Mutational analysis of a minibinder against a Campylobacter YopX domain protein

The target was the YopX protein domain-containing protein from Campylobacter.

Target sequence: MTTREMIEVMEAFERGEVIEAEIRGTGMYEECVTPDWNWDYMIYRIKPKEEEKIKTKFKKGDEIVHKELCNGAPLNKDNDFLIIEDINLSENKYEVYDKKIDTFEFFDIKKIDENYINADDCLWYWEYCNNNYKAFAKTAVRYNKEECIDYLQKVTSDLTPTPIYQLGARLPKERE

Starting minibinder: MSLLEQFVEFFKEYVKNAGEPVYVEDVLDDFVKYMKSQGVELSESEQDKLYAEFADWFLENAN

The predicted pose of the binder on its target:
């Protein structure tokens, strides 16, 4: 390691970059918070930047549906949805639960992100109950989940809305 | 008496007589038939407006 290379590592530390250190000959780098710059016994390097900045559309716990199914046709709550169980960034895959076949599957993140949408972002009709009159109503228009909750919370505390899967879903429209 | 007020009173009587939970859409369908029997036909647009106005009342009286 040249003197210039050593200077570059020390300058990176002063800028606040993370430094790793290896005891010479071990081949094992560990994060080094307080380097003493003991180049006789240690080799120092700037910690390699991680690939973890890959942004995924979905997160663990998301329930997702194929965009082609969001055309107003009836949906089956047990068959037409996948649940994101884990994200494996090193293999570039989601682990998903498919309730229809009762199986965990691994899918490419890109393919899922391009073809699926979060069920919460779909436009549904919603069923809700008025406990005072013991009556059920359907929302007059489609909402996504956030919009539906905002609408129902105007004047009430205990309405739990449910998507009406038999009336299907629509994709959100682009607005200009 | 406004159309909304008429429907609210119809709804209350309907629920009182039902003996089981009801769906507002079914009550509206029956109200439309009742109004027709009284010589008043409601267009699809008027029914949609009435449902939306009733939904606001329905939410305000949820508890």
């Amino acid at each position: 390691m040249t003197t210039r290379e050593m200077i570059e590592v020390m300058e990176a530390f002063e800028r606040g970059e993370v430094i790793e250190a290896e005891i010479r000959g071990t081949g094992m780098y560990e994060e080094c918070v307080t380097p003493d710059w003991n180049w006789d016994y240690m080799i120092y390097r700037i910690k390699p930047k991680e690939e973890e900045k890959i942004k995924t559309k979905f997160k663990k716990g998301d329930e997702i549906v194929h965009k082609e199914l969001c055309n107003g046709a009836p949906l089956n709550k047990d068959n037409d949805f996948l649940i994101i169980e884990d994200i494996n960034l090193s293999e570039n895959k989601y682990e998903v639960y498919d309730k229809k076949i009762d199986t965990f599957e691994f899918f490419d993140i890109k393919k899922i992100d391009e073809n699926y949408i979060n069920a919460d972002d779909c436009l549904w009709y919603w069923e809700y109950c008025n406990n005072n009159y013991k009556a059920f109503a359907k929302t007059a228009v489609r909402y996504n989940k956030e919009e539906c909750i905002d609408y129902l919370q105007k004047v009430t505390s205990d309405l739990t809305p449910t998507p009406i899967y038999q009336l299907g879903a629509r994709l959100p429209k682009e607005r200009e | 008496m406004s159309l909304l007020e008429q429907f609210v009173e119809f709804f209350k009587e309907y629920v009182k007589n039902a003996g089981e939970p009801v769906y507002v859409e079914d009550v509206l369908d029956d109200f439309v038939k009742y109004m027709k029997s009284q010589g008043v036909e409601l267009s699809e647009s008027e029914q949609d407006k009435l449902y939306a106005e009733f939904a606001d009342w329905f939410l305000e009286n949820a508890n």

However plausible, the structures and binding effects described here were computed rather than measured.

1. Mutating binder valine 24 to arginine, glutamate 25 to aspartate and glutamate 60 to tryptophan was predicted to be a setback. Arg24 kept the backbone hydrogen bond to target Phe136 and added a bond to the backbone of target Lys138, but binder Tyr51 lost its own bond there, and the shorter Asp25 no longer reached Lys138. Trp60 stayed against target Val155. New contacts with target Glu127 and Tyr133 evidently did not compensate, and the starting design remained the running best.

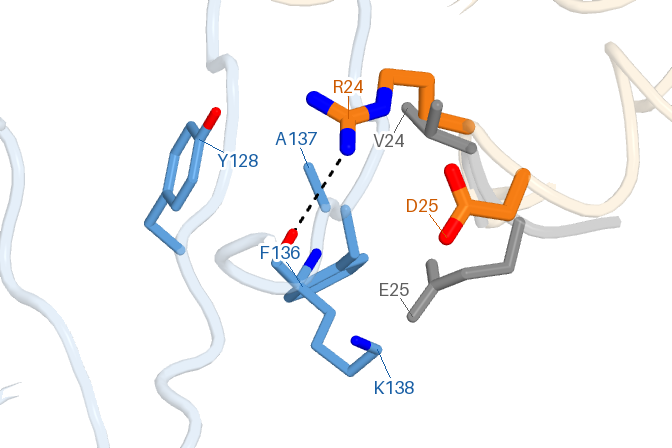
Valine 24 to arginine and glutamate 25 to aspartate near target Phe136 and Lys138, with old side chains gray, new ones orange and target residues blue. These views use one predicted model apiece and draw its polar contacts as dashes; the text goes by what most predictions agree on, which may be fewer bonds.

2. With aspartate 56 to leucine, leucine 59 to phenylalanine and glutamate 60 to isoleucine in place, the binder was predicted to fall far below the running best. Leu59, in its third helix, had nestled among target Tyr128, Tyr151, Leu152 and Val155. A rigid ring may have fitted that hydrophobic patch poorly, but the mutant could not be placed reliably and no mutation was isolated.

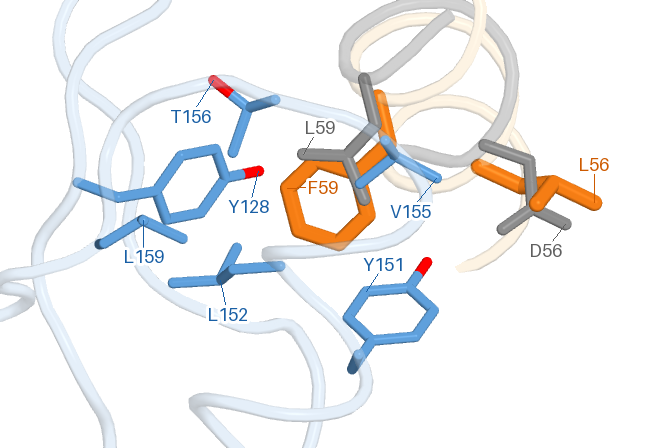
Leucine 59 to phenylalanine and aspartate 56 to leucine beside target Tyr128, Tyr151, Leu152 and Val155.

3. As long as valine 15 to isoleucine, proline 21 to glutamine and valine 22 to aspartate were included, the binder was expected to underperform the running best by a wide margin. Its Val22 had paired backbone to backbone with target Lys134 and Phe136 while touching Ala135, and its Pro21 had rested on Phe136. Adding charge and loosening this loop could have disturbed the pairing, although no dependable complex emerged to show it.

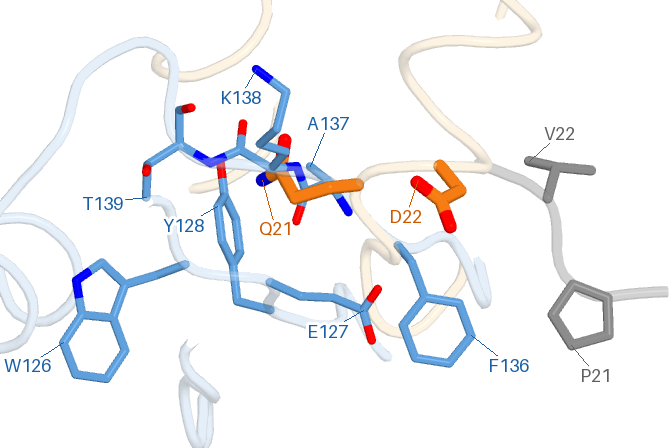
Valine 22 to aspartate and proline 21 to glutamine, overlaid on the earlier pose near target Glu127, Phe136 and Ala137.

4. The next design carried phenylalanine 11 to histidine, valine 22 to methionine and tyrosine 23 to arginine; it was now predicted to bind the target far less readily. Binder Phe11 had lain against target Tyr133 and Ala135, and binder Tyr23 against target Phe136. More polar replacements plausibly weakened this aromatic packing, but the new binding geometry was uncertain.

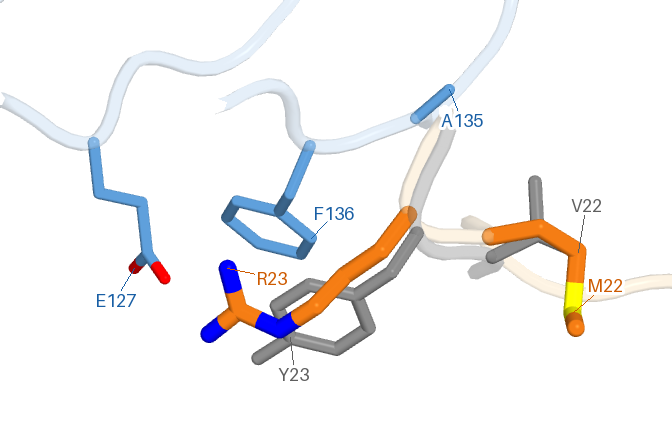
Valine 22 to methionine and tyrosine 23 to arginine, overlaid on the earlier pose with target Glu127, Ala135 and Phe136.

5. Mutating binder glutamate 25 to glutamine was predicted to make little difference. Glu25 had leaned on target Lys138, whereas Gln25 only grazed it. The negative charge therefore seemed dispensable despite the neighbouring lysine. The mutation was not retained.

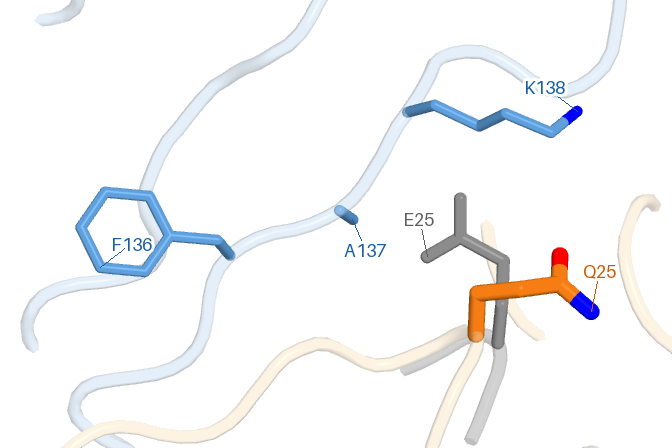
Glutamate 25 to glutamine with target Phe136, Ala137 and Lys138.

6. With proline 21 to phenylalanine, alanine 55 to tyrosine and alanine 62 to threonine in place, the modelled binder underperformed the running best. Yet each larger side chain gained contacts. Phe21 reached target Cys129 and Lys134, Tyr55 met target Ala137, Lys138, Thr139 and Tyr151, and Thr62 formed hydrogen bonds with target Tyr128 and Asn130. The contacts did not explain the decline.

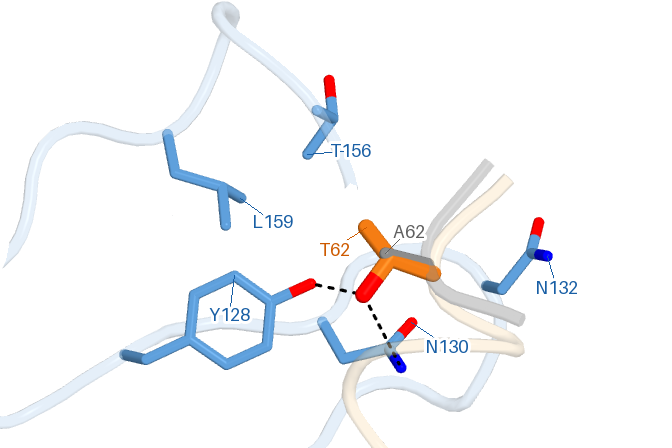
Alanine 62 to threonine with target Tyr128, Asn130 and Asn132.

7. Combining phenylalanine 11 to leucine, lysine 12 to leucine and valine 15 to tyrosine was a predicted step backward. The binder settled in a different orientation, its first helix leaving target Tyr133. Tyr15 instead hydrogen-bonded to target Glu127 and lay against Lys138, Ile164 and Leu167, while binder Leu12 met target Gln166. This arrangement was apparently a poorer substitute for the original.

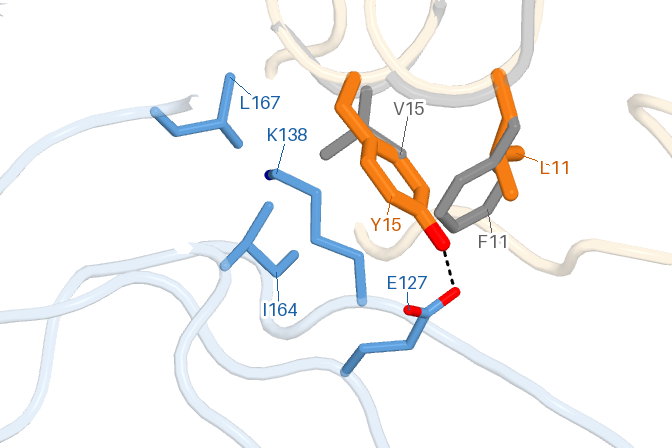
Valine 15 to tyrosine and phenylalanine 11 to leucine near target Glu127, Lys138, Ile164 and Leu167, with the old binder overlaid on the new pose.

8. As long as it carried phenylalanine 11 to valine, valine 15 to proline and tyrosine 23 to phenylalanine, the binder was expected to trail the running best. Its Phe11 and Val15 had both contacted target Tyr133. Valine offers less surface than a ring, and proline tends to break helices, so either could have contributed; the model gave no trustworthy placement.

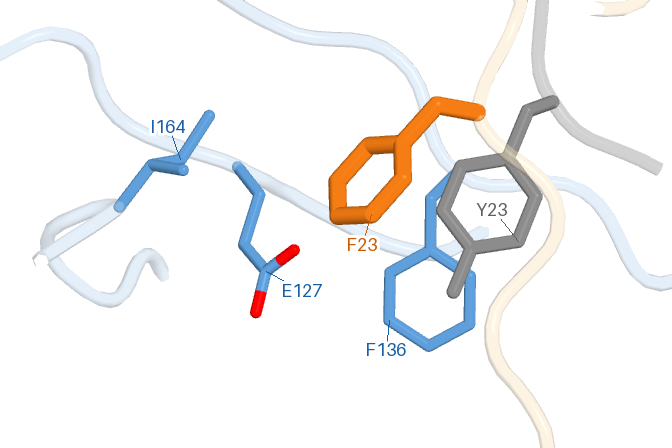
Tyrosine 23 to phenylalanine with target Glu127, Phe136 and Ile164.

9. Glutamate 60 was mutated to glutamine; the binder was predicted to bind much as before. The contact with target Val155 became marginal, suggesting that neither it nor the charge mattered much. The starting design remained the running best.

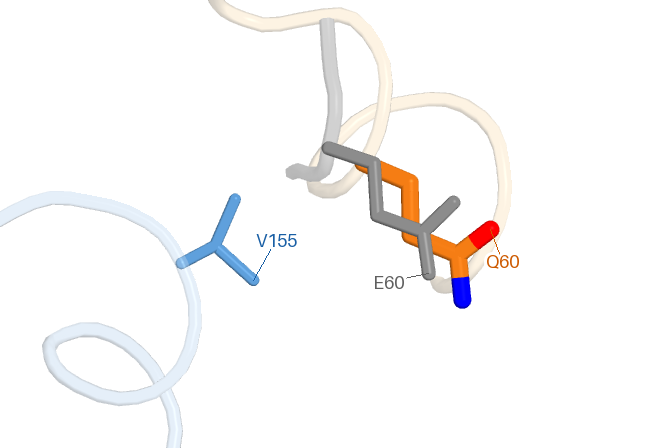
Glutamate 60 to glutamine beside target Val155.

10. Mutating binder phenylalanine 58 to valine was predicted to be a severe setback. The ring had sat among target Tyr128, Asn130, Ala135 and Ala137, and the residue's backbone had bonded to Asn130. Small alanine side chains leave room for a broad hydrophobic partner, a space that valine, also a poorer helix former, probably could not fill. This mutation alone left the binder without a well-defined position.

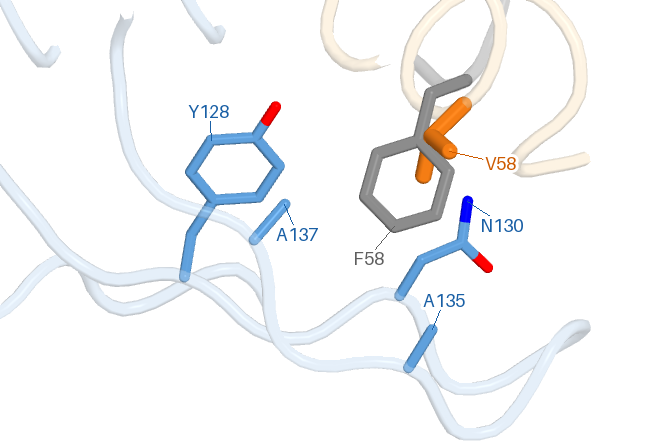
Phenylalanine 58 to valine among target Tyr128, Asn130, Ala135 and Ala137.

11. With phenylalanine 11 to tyrosine in place, the binder was computed to fall far short of the running best. Only a hydroxyl had been added to the ring facing target Tyr133 and Ala135, yet the complex could no longer be modelled with confidence. The site may have lacked either room or a hydrogen-bonding partner for that group.

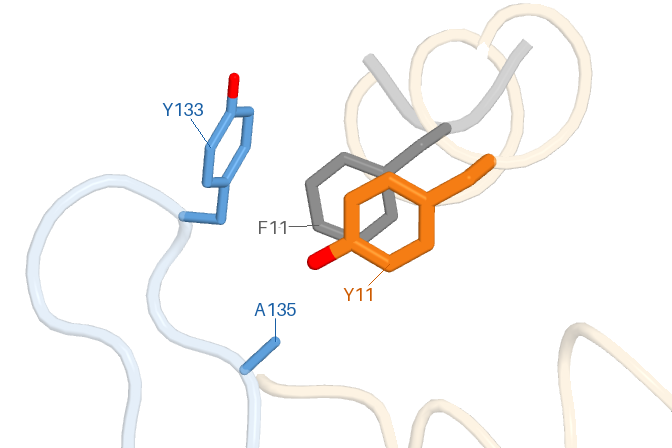
Phenylalanine 11 to tyrosine beside target Tyr133 and Ala135.

12. As long as alanine 62 to serine was included, the binder was expected to track the running best closely. Ala62, in its terminal loop, had only skimmed the target around Asn130 and Thr156. Serine gained a hydrogen bond to Asn130, but perhaps merely exchanged one with water, and it was not carried forward.

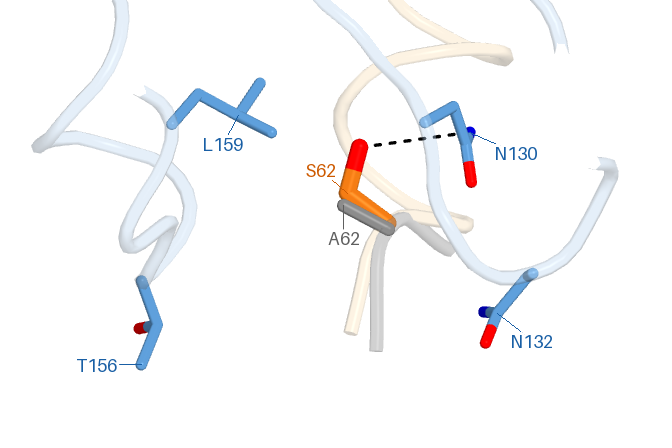
Alanine 62 to serine with target Asn130, Asn132, Thr156 and Leu159.

13. Valine 15 to glutamine, tyrosine 51 to phenylalanine and alanine 55 to methionine were introduced together; the binder was now predicted to bind much less readily. Its Phe51 lacked the hydroxyl that had bonded to the backbone of target Lys138, and its Gln15 put a polar group where valine had met target Tyr133. Either loss could have mattered, but the resulting structure was too uncertain to interpret.

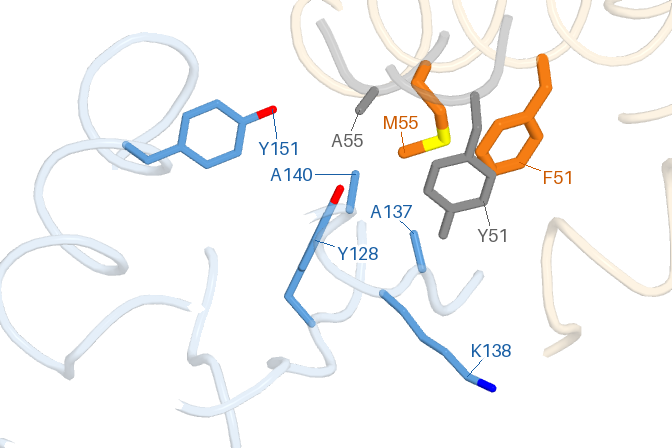
Alanine 55 to methionine and tyrosine 51 to phenylalanine near target Tyr128, Lys138, Ala140 and Tyr151.

14. Together, phenylalanine 11 to isoleucine, glutamate 25 to aspartate and phenylalanine 58 to methionine amounted to a large predicted loss. The binder gave up both rings flanking target Ala135, and no convincing complex was found. In keeping with designs 10 and 11, this suggested that ring shape mattered beyond hydrophobicity, although Asp25 may also have contributed.

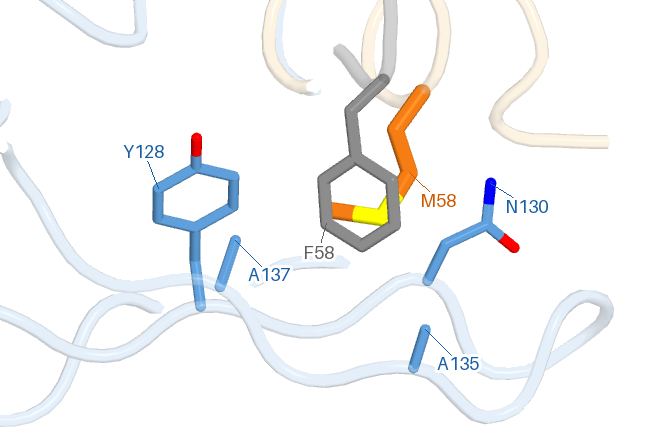
Phenylalanine 58 to methionine among target Tyr128, Asn130, Ala135 and Ala137.

15. With alanine 55 to leucine in place, the binder was predicted to outbind the running best. Ala55 had scarcely reached target Tyr128 and Tyr151, whereas Leu55 rested against target Thr139 and Ala140. Leucine probably filled spare space while suiting the helix. Tyrosine and methionine had appeared here only alongside other mutations, so their own effects remained unknown. This design became the running best.

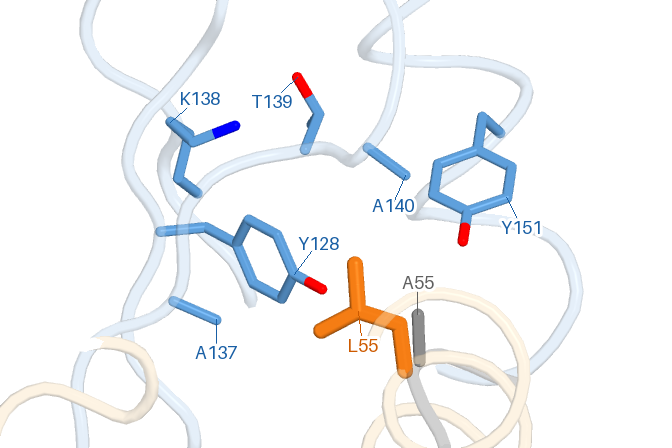
Alanine 55 to leucine with target Tyr128, Thr139, Ala140 and Tyr151.

16. As long as valine 15 to alanine, glutamate 25 to threonine and alanine 62 to valine accompanied Leu55, the binder was expected to outbind the running best. Its Val62 made firmer contact with target Asn130, to which the backbone of binder Asn61 gained a hydrogen bond. Thr25 preserved the contact with target Lys138, and Ala15 only brushed target Tyr133, as Val15 had in the running best. A better-seated terminal loop was a plausible cause, though no single mutation could be credited. All three were carried forward.

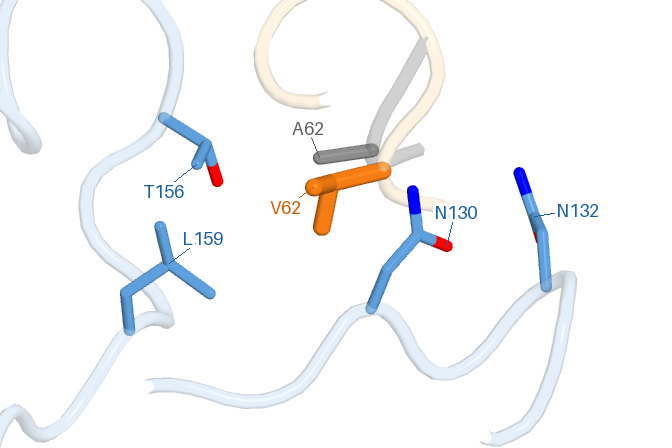
Alanine 62 to valine with target Asn130, Asn132, Thr156 and Leu159.

17. Valine 62 was mutated to leucine; the binder was predicted to bind about as readily as the running best. Leu62 kept the contact with target Asn130 and extended to Val155, but binder Leu59 lost touch with target Leu152. The gain and loss may have cancelled, and valine was kept.

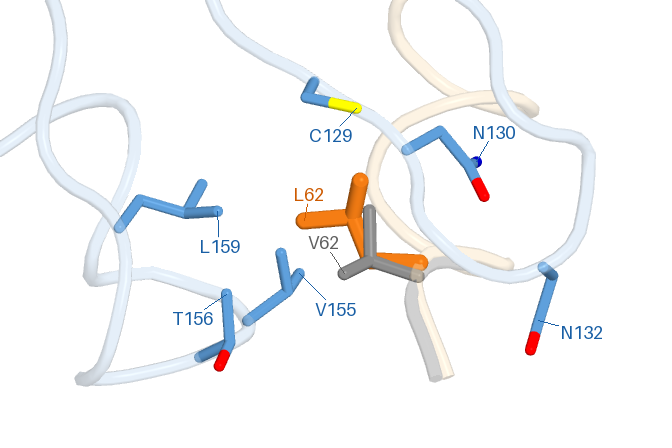
Valine 62 to leucine with target Asn130, Val155 and Thr156.

18. Mutating binder asparagine 63 to lysine was predicted to be roughly neutral. Both residues hydrogen-bonded to target Asn132 through their backbone, which probably made the side chain unimportant. Asparagine was retained.

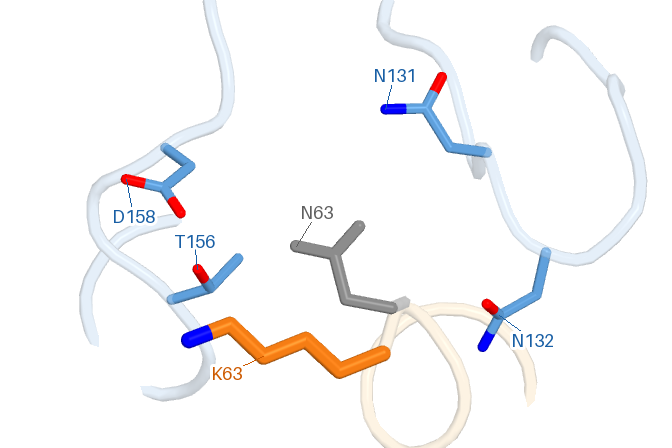
Asparagine 63 to lysine with target Asn131, Asn132, Thr156 and Asp158.

The best design overall was design 16, combining valine 15 to alanine, glutamate 25 to threonine, alanine 55 to leucine and alanine 62 to valine. It was predicted to be far better than the start, with moderate confidence in its modelled interface.

Final sequence: MSLLEQFVEFFKEYAKNAGEPVYVTDVLDDFVKYMKSQGVELSESEQDKLYAEFLDWFLENVN

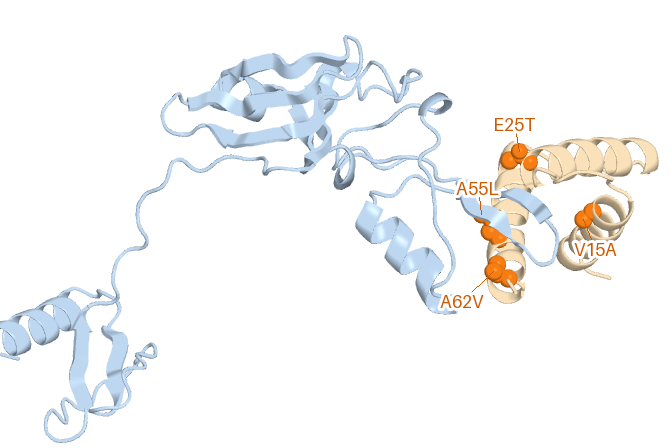
The whole final complex, with the target pale blue, the binder pale orange and side chains that differ from the start as orange spheres.

The predictions favored a binder built around the target segment from Tyr133 to Ala140. Binder Val22 and Val24 supplied backbone hydrogen bonds to this segment, Pro21 and Tyr23 covered target Phe136, and binder Tyr51 offered its hydroxyl to the backbone of target Lys138. The clearest preferences were for phenylalanine at binder positions 11 and 58, where single mutations were very costly. Leucine was favored at position 55, against target Thr139 and Ala140, and was retained at 59, against the target helix bearing Tyr151, Leu152 and Val155.

At the periphery, the predictions accommodated valine or leucine at binder position 62 and uncharged polar residues at 25 and 60, and accepted asparagine or lysine at 63. They argued against a ring hydroxyl at 11 and a small branched side chain at 58. Less directly, because the mutations came in groups, they also discouraged charge at 22 to 24, proline in the first helix and enlarging several side chains at once merely to add contacts.